Tuning a minibinder against a bacterial inorganic pyrophosphatase

The target was a bacterial inorganic pyrophosphatase: MDVGVNPPEVVHAYIEITPFDLVKYEVDKSTGYMKVDRPQRTSSQPPALYGFIPRTYGGKRVSLLSPNAQRGDGDPLDICVISERPITRGEVFLNARVIGGLRMTDHGEADDKIIGVLENDEFWSYAKDISDLPDVLVERLKHYFCTYKLVEDEKSKITIEEVYNREKAMEVVNASIEDYNEEFGEE

The starting design was a 69-residue minibinder: QSRYEIAREAGKEVTRRIMKKGFDSFLRDPEDRRLAARLIELARGLSRRELRAFLEDFARRMRRQMLFR

This is the structural model for those sequences.
Amino acid sequence: MDVGVNPPEVVHAYIEITPFDLVKYEVDKSTGYMKVDRPQRTSSQPPALYGFIPRTYGGKRVSLLSPNAQRGDGDPLDICVISERPITRGEVFLNARVIGGLRMTDHGEADDKIIGVLENDEFWSYAKDISDLPDVLVERLKHYFCTYKLVEDEKSKITIEEVYNREKAMEVVNASIEDYNEEFGEE
Amino acid sequence: QSRYEIAREAGKEVTRRIMKKGFDSFLRDPEDRRLAARLIELARGLSRRELRAFLEDFARRMRRQMLFR
Repeated sequence: MDVGVNPPEVVHAYIEITPFDLVKYEVDKSTGYMKVDRPQRTSSQPPALYGFIPRTYGGKRVSLLSPNAQRGDGDPLDICVISERPITRGEVFLNARVIGGLRMTDHGEADDKIIGVLENDEFWSYAKDISDLPDVLVERLKHYFCTYKLVEDEKSKITIEEVYNREKAMEVVNASIEDYNEEFGEE
Repeated sequence: QSRYEIAREAGKEVTRRIMKKGFDSFLRDPEDRRLAARLIELARGLSRRELRAFLEDFARRMRRQMLFR
């Protein structure tokens, strides 16, 4: 579980949100049946699988790689994973091949999104770097991450500062692993 | 630095300490209890929208960090 074939090239990703997670369900206390309670507070869904890389931490090393950040966010590193075959269940692990990332800052904190491809995906096997992806897919990812928080904080606009290549993404992954080990590694 | 940002920073520190020592040890430590009390006071100073955002952020961070300890 802990190690993909070769981090930072291939990492474990824990998927929290899929493109299919749109509504909240709950039991109706008056009838006992499941009902739609309300839509997610934001109306957008990720264009790909979204989660985090376990045993990573946004600390000093991560923030030093981000020119506009003052500090790390104290969270695991986020990752968005592209898969041709639909994966409709969240809360699953998968292996992702790192191909690039999105440089983002939120309230002075580094908030990078790593972009990966499902390991062994035959359709996307040709993509070695984010520059190999269709432009429209990268633009959908950028649009999603620029807008998914707007309802919660209208004072802060999130922009994509850089779309960076595989090598830069691997540096960010390594920095987040080292930050984790510094904070928590002897337990 | 806004009230929300101050509360969020305190929440990150609470999470970091729980991550290092565990919940039971955190609750036994007087310094950690003082930090928790400060966090509660900071949260009381937040608007309803800020408080909701703070609670969601705190819970998400705690879950993500604790899941793979």

The binder met the target mainly through its first and fourth helices and its tail. Helix 1 ran from the target's charged loop residues Arg71, Asp73 and Glu109 to a helix bearing Tyr180, Glu183 and Phe184. Helix 4 faced the target's acidic Glu16, Asp75, Asp78 and Glu91, while the tail lay on a hydrophobic patch formed by Tyr14, Phe52, Pro54 and Phe93. All structures and outcomes here were computed, not measured.

Each mutant was built on, and compared with, the best design up to that point, called the working design. Mutations always refer to the binder.

The first mutant, A53Q, replaced a helix 4 alanine that had no lasting contact with the target. Predicted binding was essentially unchanged, and the alanine was retained. The glutamine found no partner either, so its extra length and amide group apparently had nothing to act on.

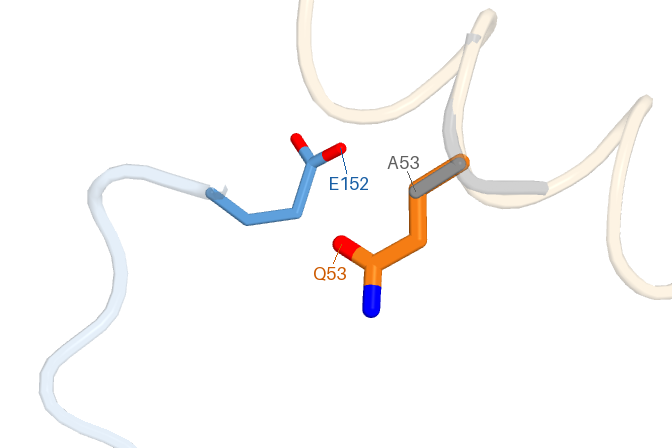
A53Q is shown with the old side chain in gray, the new one in orange and target Glu152 in blue. Each close-up shows one of several predicted models, with close polar atoms joined by dashes; the discussion ignores those that don't recur across predictions.

Next came R16D, K20R and R69V together. In helix 1, Arg16 lay against target Glu183 and Phe184 and formed a salt bridge with the glutamate, while Lys20 grazed the same residues. In the tail, Arg69 brushed target Arg55. Predicted binding was much weaker, and the mutant could not be placed reliably. An aspartate facing Glu183 would turn attraction into repulsion, which makes R16D the leading suspect, though it was not tested alone.

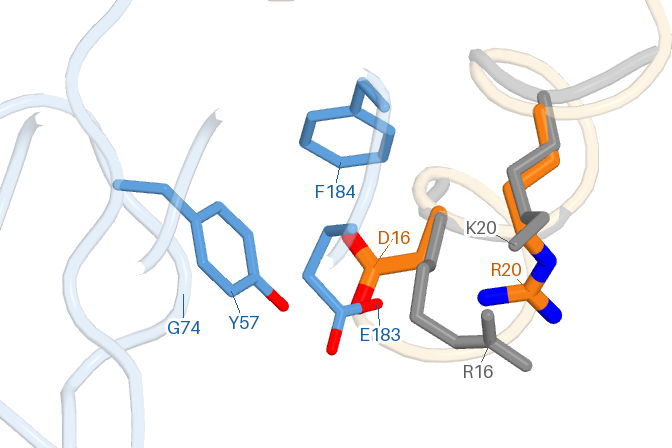
R16D and K20R are overlaid on the earlier pose, with target Tyr57, Gly74, Glu183 and Phe184.

R60Q removed the charge from a helix 4 arginine that only skimmed target Glu16, Tyr50 and Asp78. It was predicted to be neutral and was not adopted. Gln60 still brushed target Glu16. Although it sat near acidic groups, the arginine was probably too loosely engaged in this design to be missed.

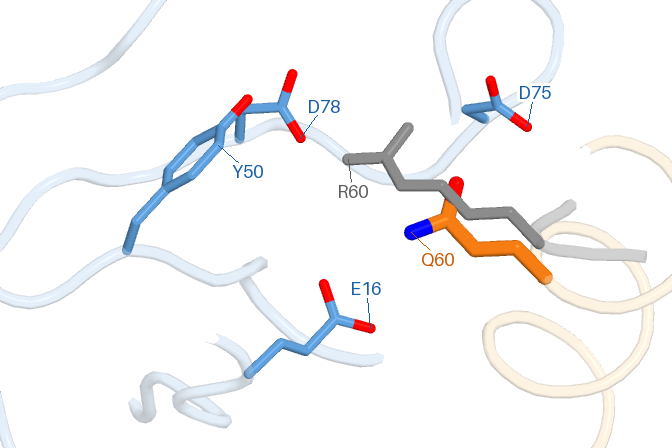
R60Q appears with target Glu16, Tyr50, Asp75 and Asp78.

Q65K changed a helix 4 glutamine that rested on target Pro76 and hydrogen bonded to the backbone of Gly74. The mutant ranked worse. Lys65 made only glancing contact with target Tyr57, Gly74 and Pro76. Elsewhere, binder Lys12 gained a hydrogen bond to the backbone of target Asp73, but binder Arg63 lost its salt bridge to Glu91. A charged tip seemed poorly suited to a spot lined by tyrosine and proline rings.

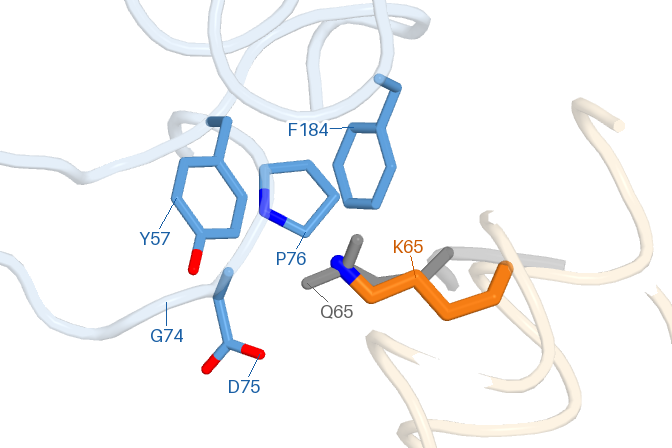
Q65K is drawn among target Tyr57, Gly74, Asp75, Pro76 and Phe184.

Another mutant combined E5Q, R63N and F68V. Glu5 in helix 1 grazed target His107, Arg63 in helix 4 formed salt bridges with target Glu16 and Glu91, and Phe68 in the tail covered the hydrophobic patch. Predicted binding was reduced. Gln5 still grazed His107, but Asn63 held on to nothing and Val68 reached only target Phe52 and Pro54. Binder Gln65 also lost its contacts. The missing charge, the smaller hydrophobic surface or both could have been responsible.

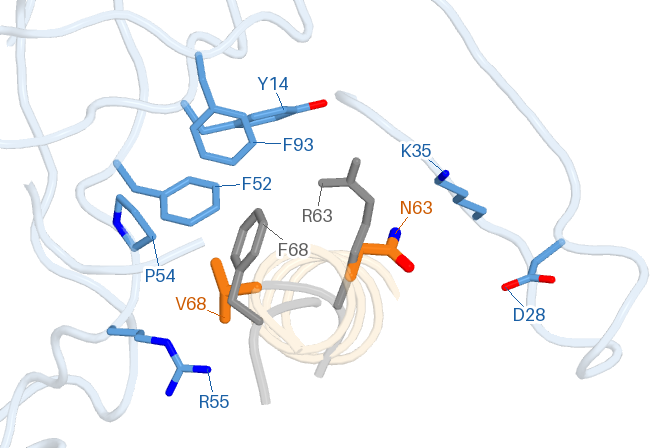
F68V and R63N are shown with target residues including Tyr14, Phe52, Pro54 and Phe93.

E9D, M19V and E41D each shortened a side chain. In helix 1, Glu9 paired with target Arg71 while lying near the like-charged Glu109, and Met19 leaned on target Tyr180 and Phe184. Glu41 in helix 3 had no stable target contact. Predicted binding was improved, and this became the working design.

Asp9 kept the same neighbors, Val19 touched only Phe184, and Asp41 stayed out of contact. Binder Lys12 gained a hydrogen bond to the backbone of target Asp73, and binder Asp57 no longer sat near target Asp75. A small resettling may have eased charge repulsion, but no single mutation could be credited.

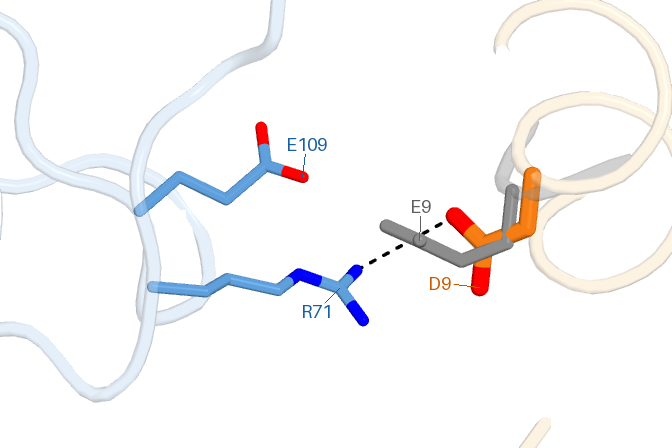
E9D is shown beside target Arg71 and Glu109.

K12E, L67Y and F68V followed. Lys12 in helix 1 had a salt bridge to target Glu109 as well as its bond to Asp73. Leu67 in helix 4 lay against target Tyr14, and Phe68 spanned the hydrophobic patch and target Met1. This mutant ranked far worse, with no dependable binding pose. A glutamate at position 12 would probably repel its acidic neighbors, although the changes at the patch may also have contributed.

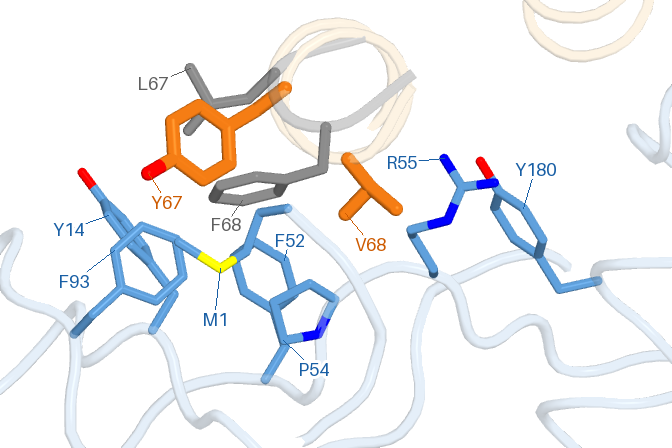
F68V and L67Y are overlaid on the earlier pose, with target residues including Tyr14, Phe52, Pro54 and Phe93.

R63M replaced the arginine that paired with target Glu16 and Glu91 and, in this design, hydrogen bonded to Tyr14. The mutation was predicted to be deleterious. Met63 made no persistent contact with the target. Methionine is long and flexible but lacks arginine's charge and hydrogen bond donors, suggesting that reach alone was not enough here.

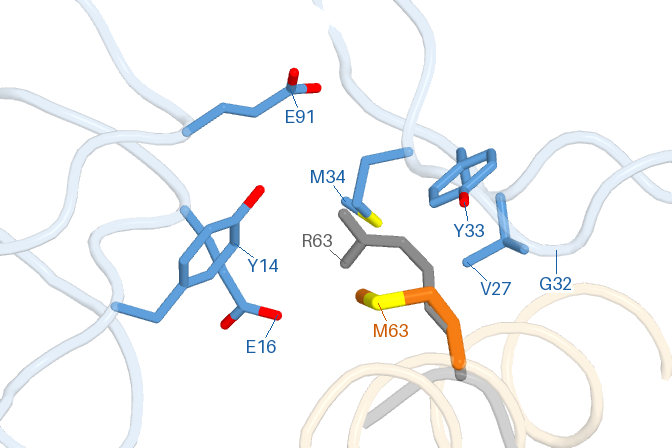
R63M appears with target residues including Tyr14, Glu16 and Glu91.

Q65E put an acid in place of the glutamine, which now rested on target Tyr57 and Pro76 while bonding to the Gly74 backbone. Predicted binding was greatly reduced, and no trustworthy pose emerged. Glutamate has nearly the same shape, so the likely causes were its inability to donate a hydrogen bond and its negative charge near target Asp75.

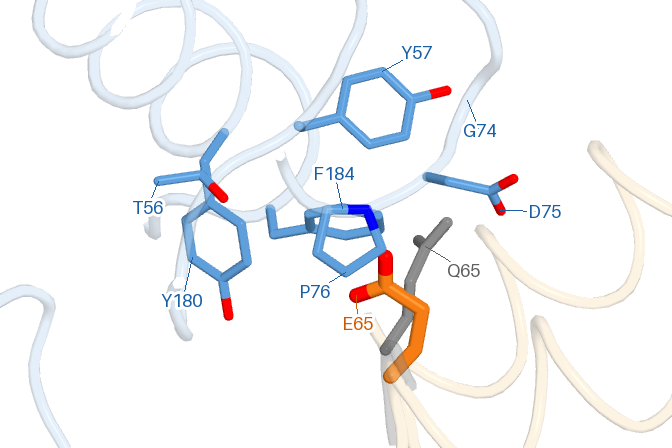
Q65E is drawn with target residues including Tyr57, Gly74, Asp75 and Pro76.

Q65L exchanged the same glutamine, with the same contacts, for a hydrophobic residue. Predicted binding was stronger, and the mutation joined the working design. Leu65 stayed against target Tyr57 and Pro76 but gave up the hydrogen bond to Gly74. Together with the lysine and glutamate results, this suggested that an uncharged surface against those rings mattered more than the bond did.

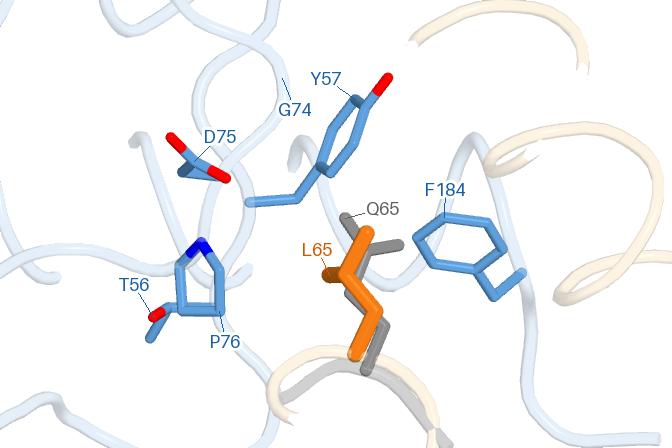
Q65L is shown with target residues including Tyr57, Gly74 and Pro76.

V19L enlarged the helix 1 valine that touched target Phe184. The mutant ranked worse. Leu19 still reached that ring, but the neighboring binder Lys20, which had come to rest against it too, lost its hold. The larger side chain may have crowded out its neighbor without offering anything in return.

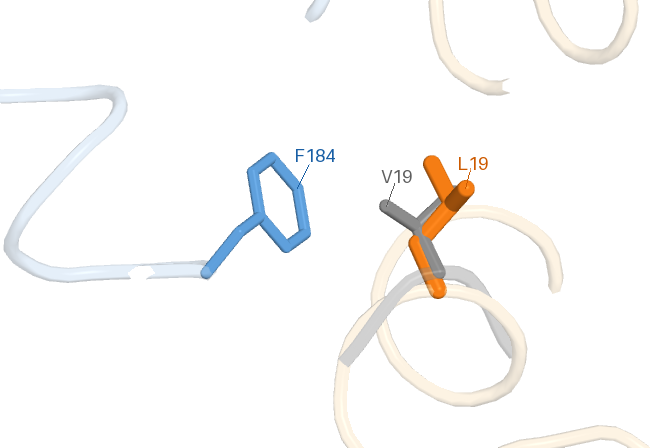
V19L is shown next to target Phe184.

R63Q substituted a neutral amide for the arginine bridging target Glu16 and Glu91. It was expected to hurt binding badly, and the binder had no well-defined placement. As with asparagine and methionine, losing the positive charge was the likely problem. The contacts did not explain why the drop was larger this time.

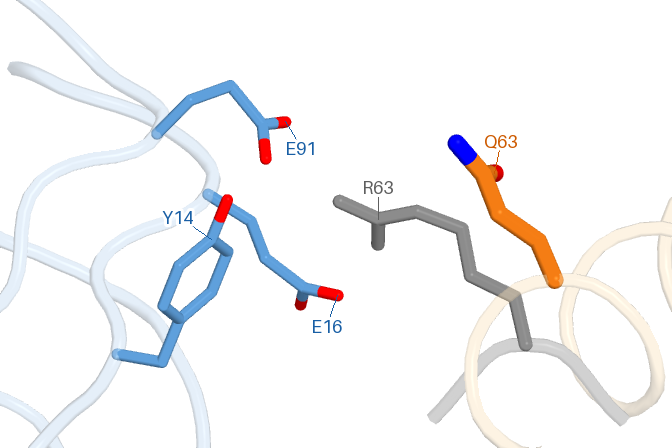
R63Q is overlaid on the earlier pose, with target Tyr14, Glu16 and Glu91.

D9S, K12R and V19K all fell in helix 1, where Asp9 paired with target Arg71, Lys12 engaged target Asp73 and Glu109, and Val19 touched target Phe184. Predicted binding was far weaker. Ser9 lost contact, yet Arg12 kept the lysine's partners, and Lys19 lay against target Tyr180 and Phe184, hydrogen bonding to the tyrosine.

Binder Arg8, Arg16 and Arg61 gained contacts, while the tail lost hydrogen bonds to target Arg55 and Phe184. These mixed changes did not readily explain so large a drop. The lost salt bridge and the cost of partly burying a lysine among aromatic rings were both possible contributors.

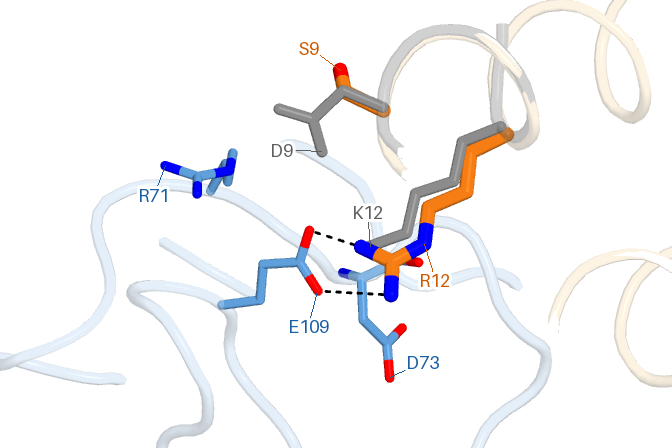
K12R and D9S appear with target Arg71, Asp73 and Glu109.

The next mutant carried E5D, L65Y and F68L. Beforehand, Glu5 hydrogen bonded to target His107, Leu65 sat on target Tyr57 and Pro76, and Phe68 touched target Met1, Tyr14, Phe52 and Pro54, with its backbone bonded to Arg55. The combination was predicted to be deleterious. Asp5 fell out of contact and Leu68 retained only Phe52, whereas Tyr65 spread across target Tyr57, Gly74 to Pro76, Tyr180 and Phe184. Binder Lys20 and Arg69 lost interactions with Phe184. The tyrosine may have displaced them, or simply failed to offset the thinner coverage of the patch.

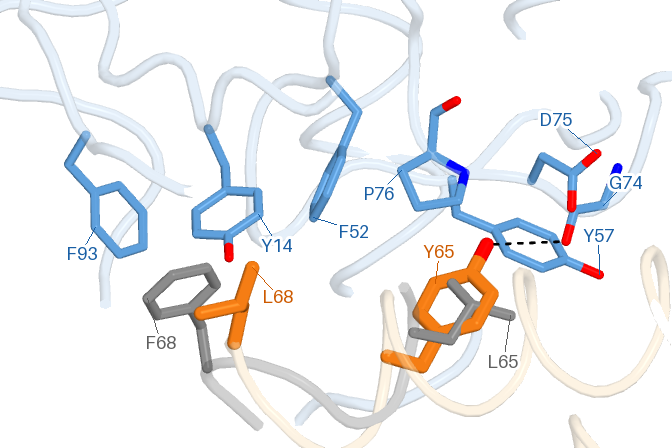
L65Y and F68L are drawn with target residues including Tyr14, Phe52, Tyr57 and Pro76.

R28A and L67M changed a helix 2 arginine with no regular target contact and the leucine lying on target Tyr14. The pair was predicted to be beneficial and entered the working design. Ala28 remained out of contact and Met67 remained on Tyr14, so the contacts offered no explanation. Flexible methionine may have fitted the ring better, or alanine may have steadied its own helix.

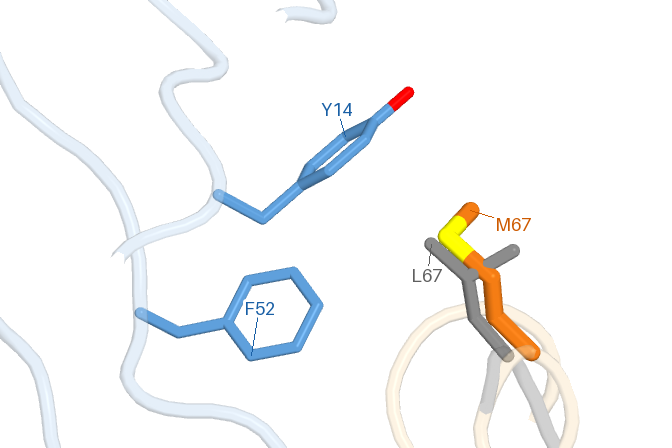
L67M is shown with target Tyr14 and Phe52.

K12Y and R16F placed aromatic rings in helix 1, where Lys12 engaged target Asp73 and Glu109 and Arg16 engaged target Glu183 and Phe184. The mutant ranked far worse and had no convincing pose. Neither ring could form a salt bridge, so the loss of charge pairing was a plausible cause, though the two mutations could not be judged separately.

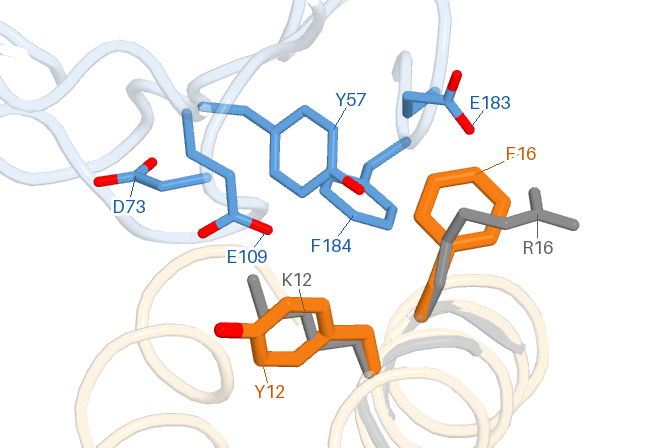
R16F and K12Y are overlaid on the earlier pose, with target Tyr57, Asp73, Glu109, Glu183 and Phe184.

The best design overall carried E9D, M19V, R28A, E41D, Q65L and L67M. It ranked far better than the start, and its interface was predicted with confidence.

Its sequence was: QSRYEIARDAGKEVTRRIVKKGFDSFLADPEDRRLAARLIDLARGLSRRELRAFLEDFARRMRRLMMFR

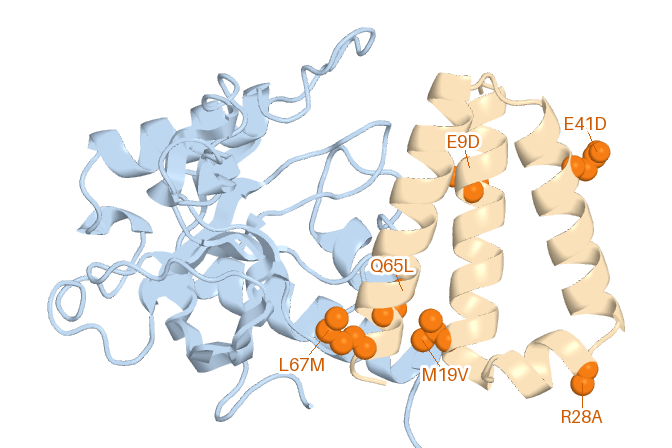
The final complex shows the target in pale blue and the binder in pale orange, with side chains that differ from the start as orange spheres.

Against this target, the predictions favored positive side chains facing the acidic ones. The clearest case was binder Arg63, paired with target Glu16 and Glu91, where every replacement ranked worse. Binder Lys12 at target Asp73 and Glu109, and Arg16 at target Glu183, also looked important, although they were changed only in combinations. Binder Arg61 and Arg64 supplied further salt bridges but were never mutated.

At the target's rings, the predictions favored hydrophobic side chains of suitable size. Position 65 did best with leucine against target Tyr57 and Pro76, and position 19 with a compact valine that shared Phe184 with binder Lys20. With less direct evidence, they favored phenylalanine at 68 to span the patch around target Phe52, and methionine at 67 on target Tyr14.

The changes to avoid, by the same predictions, were a charge of either sign at 65, a neutral residue at 63 and leucine at 19, and probably a smaller side chain at 68 or the loss of positive charge at 12 and 16.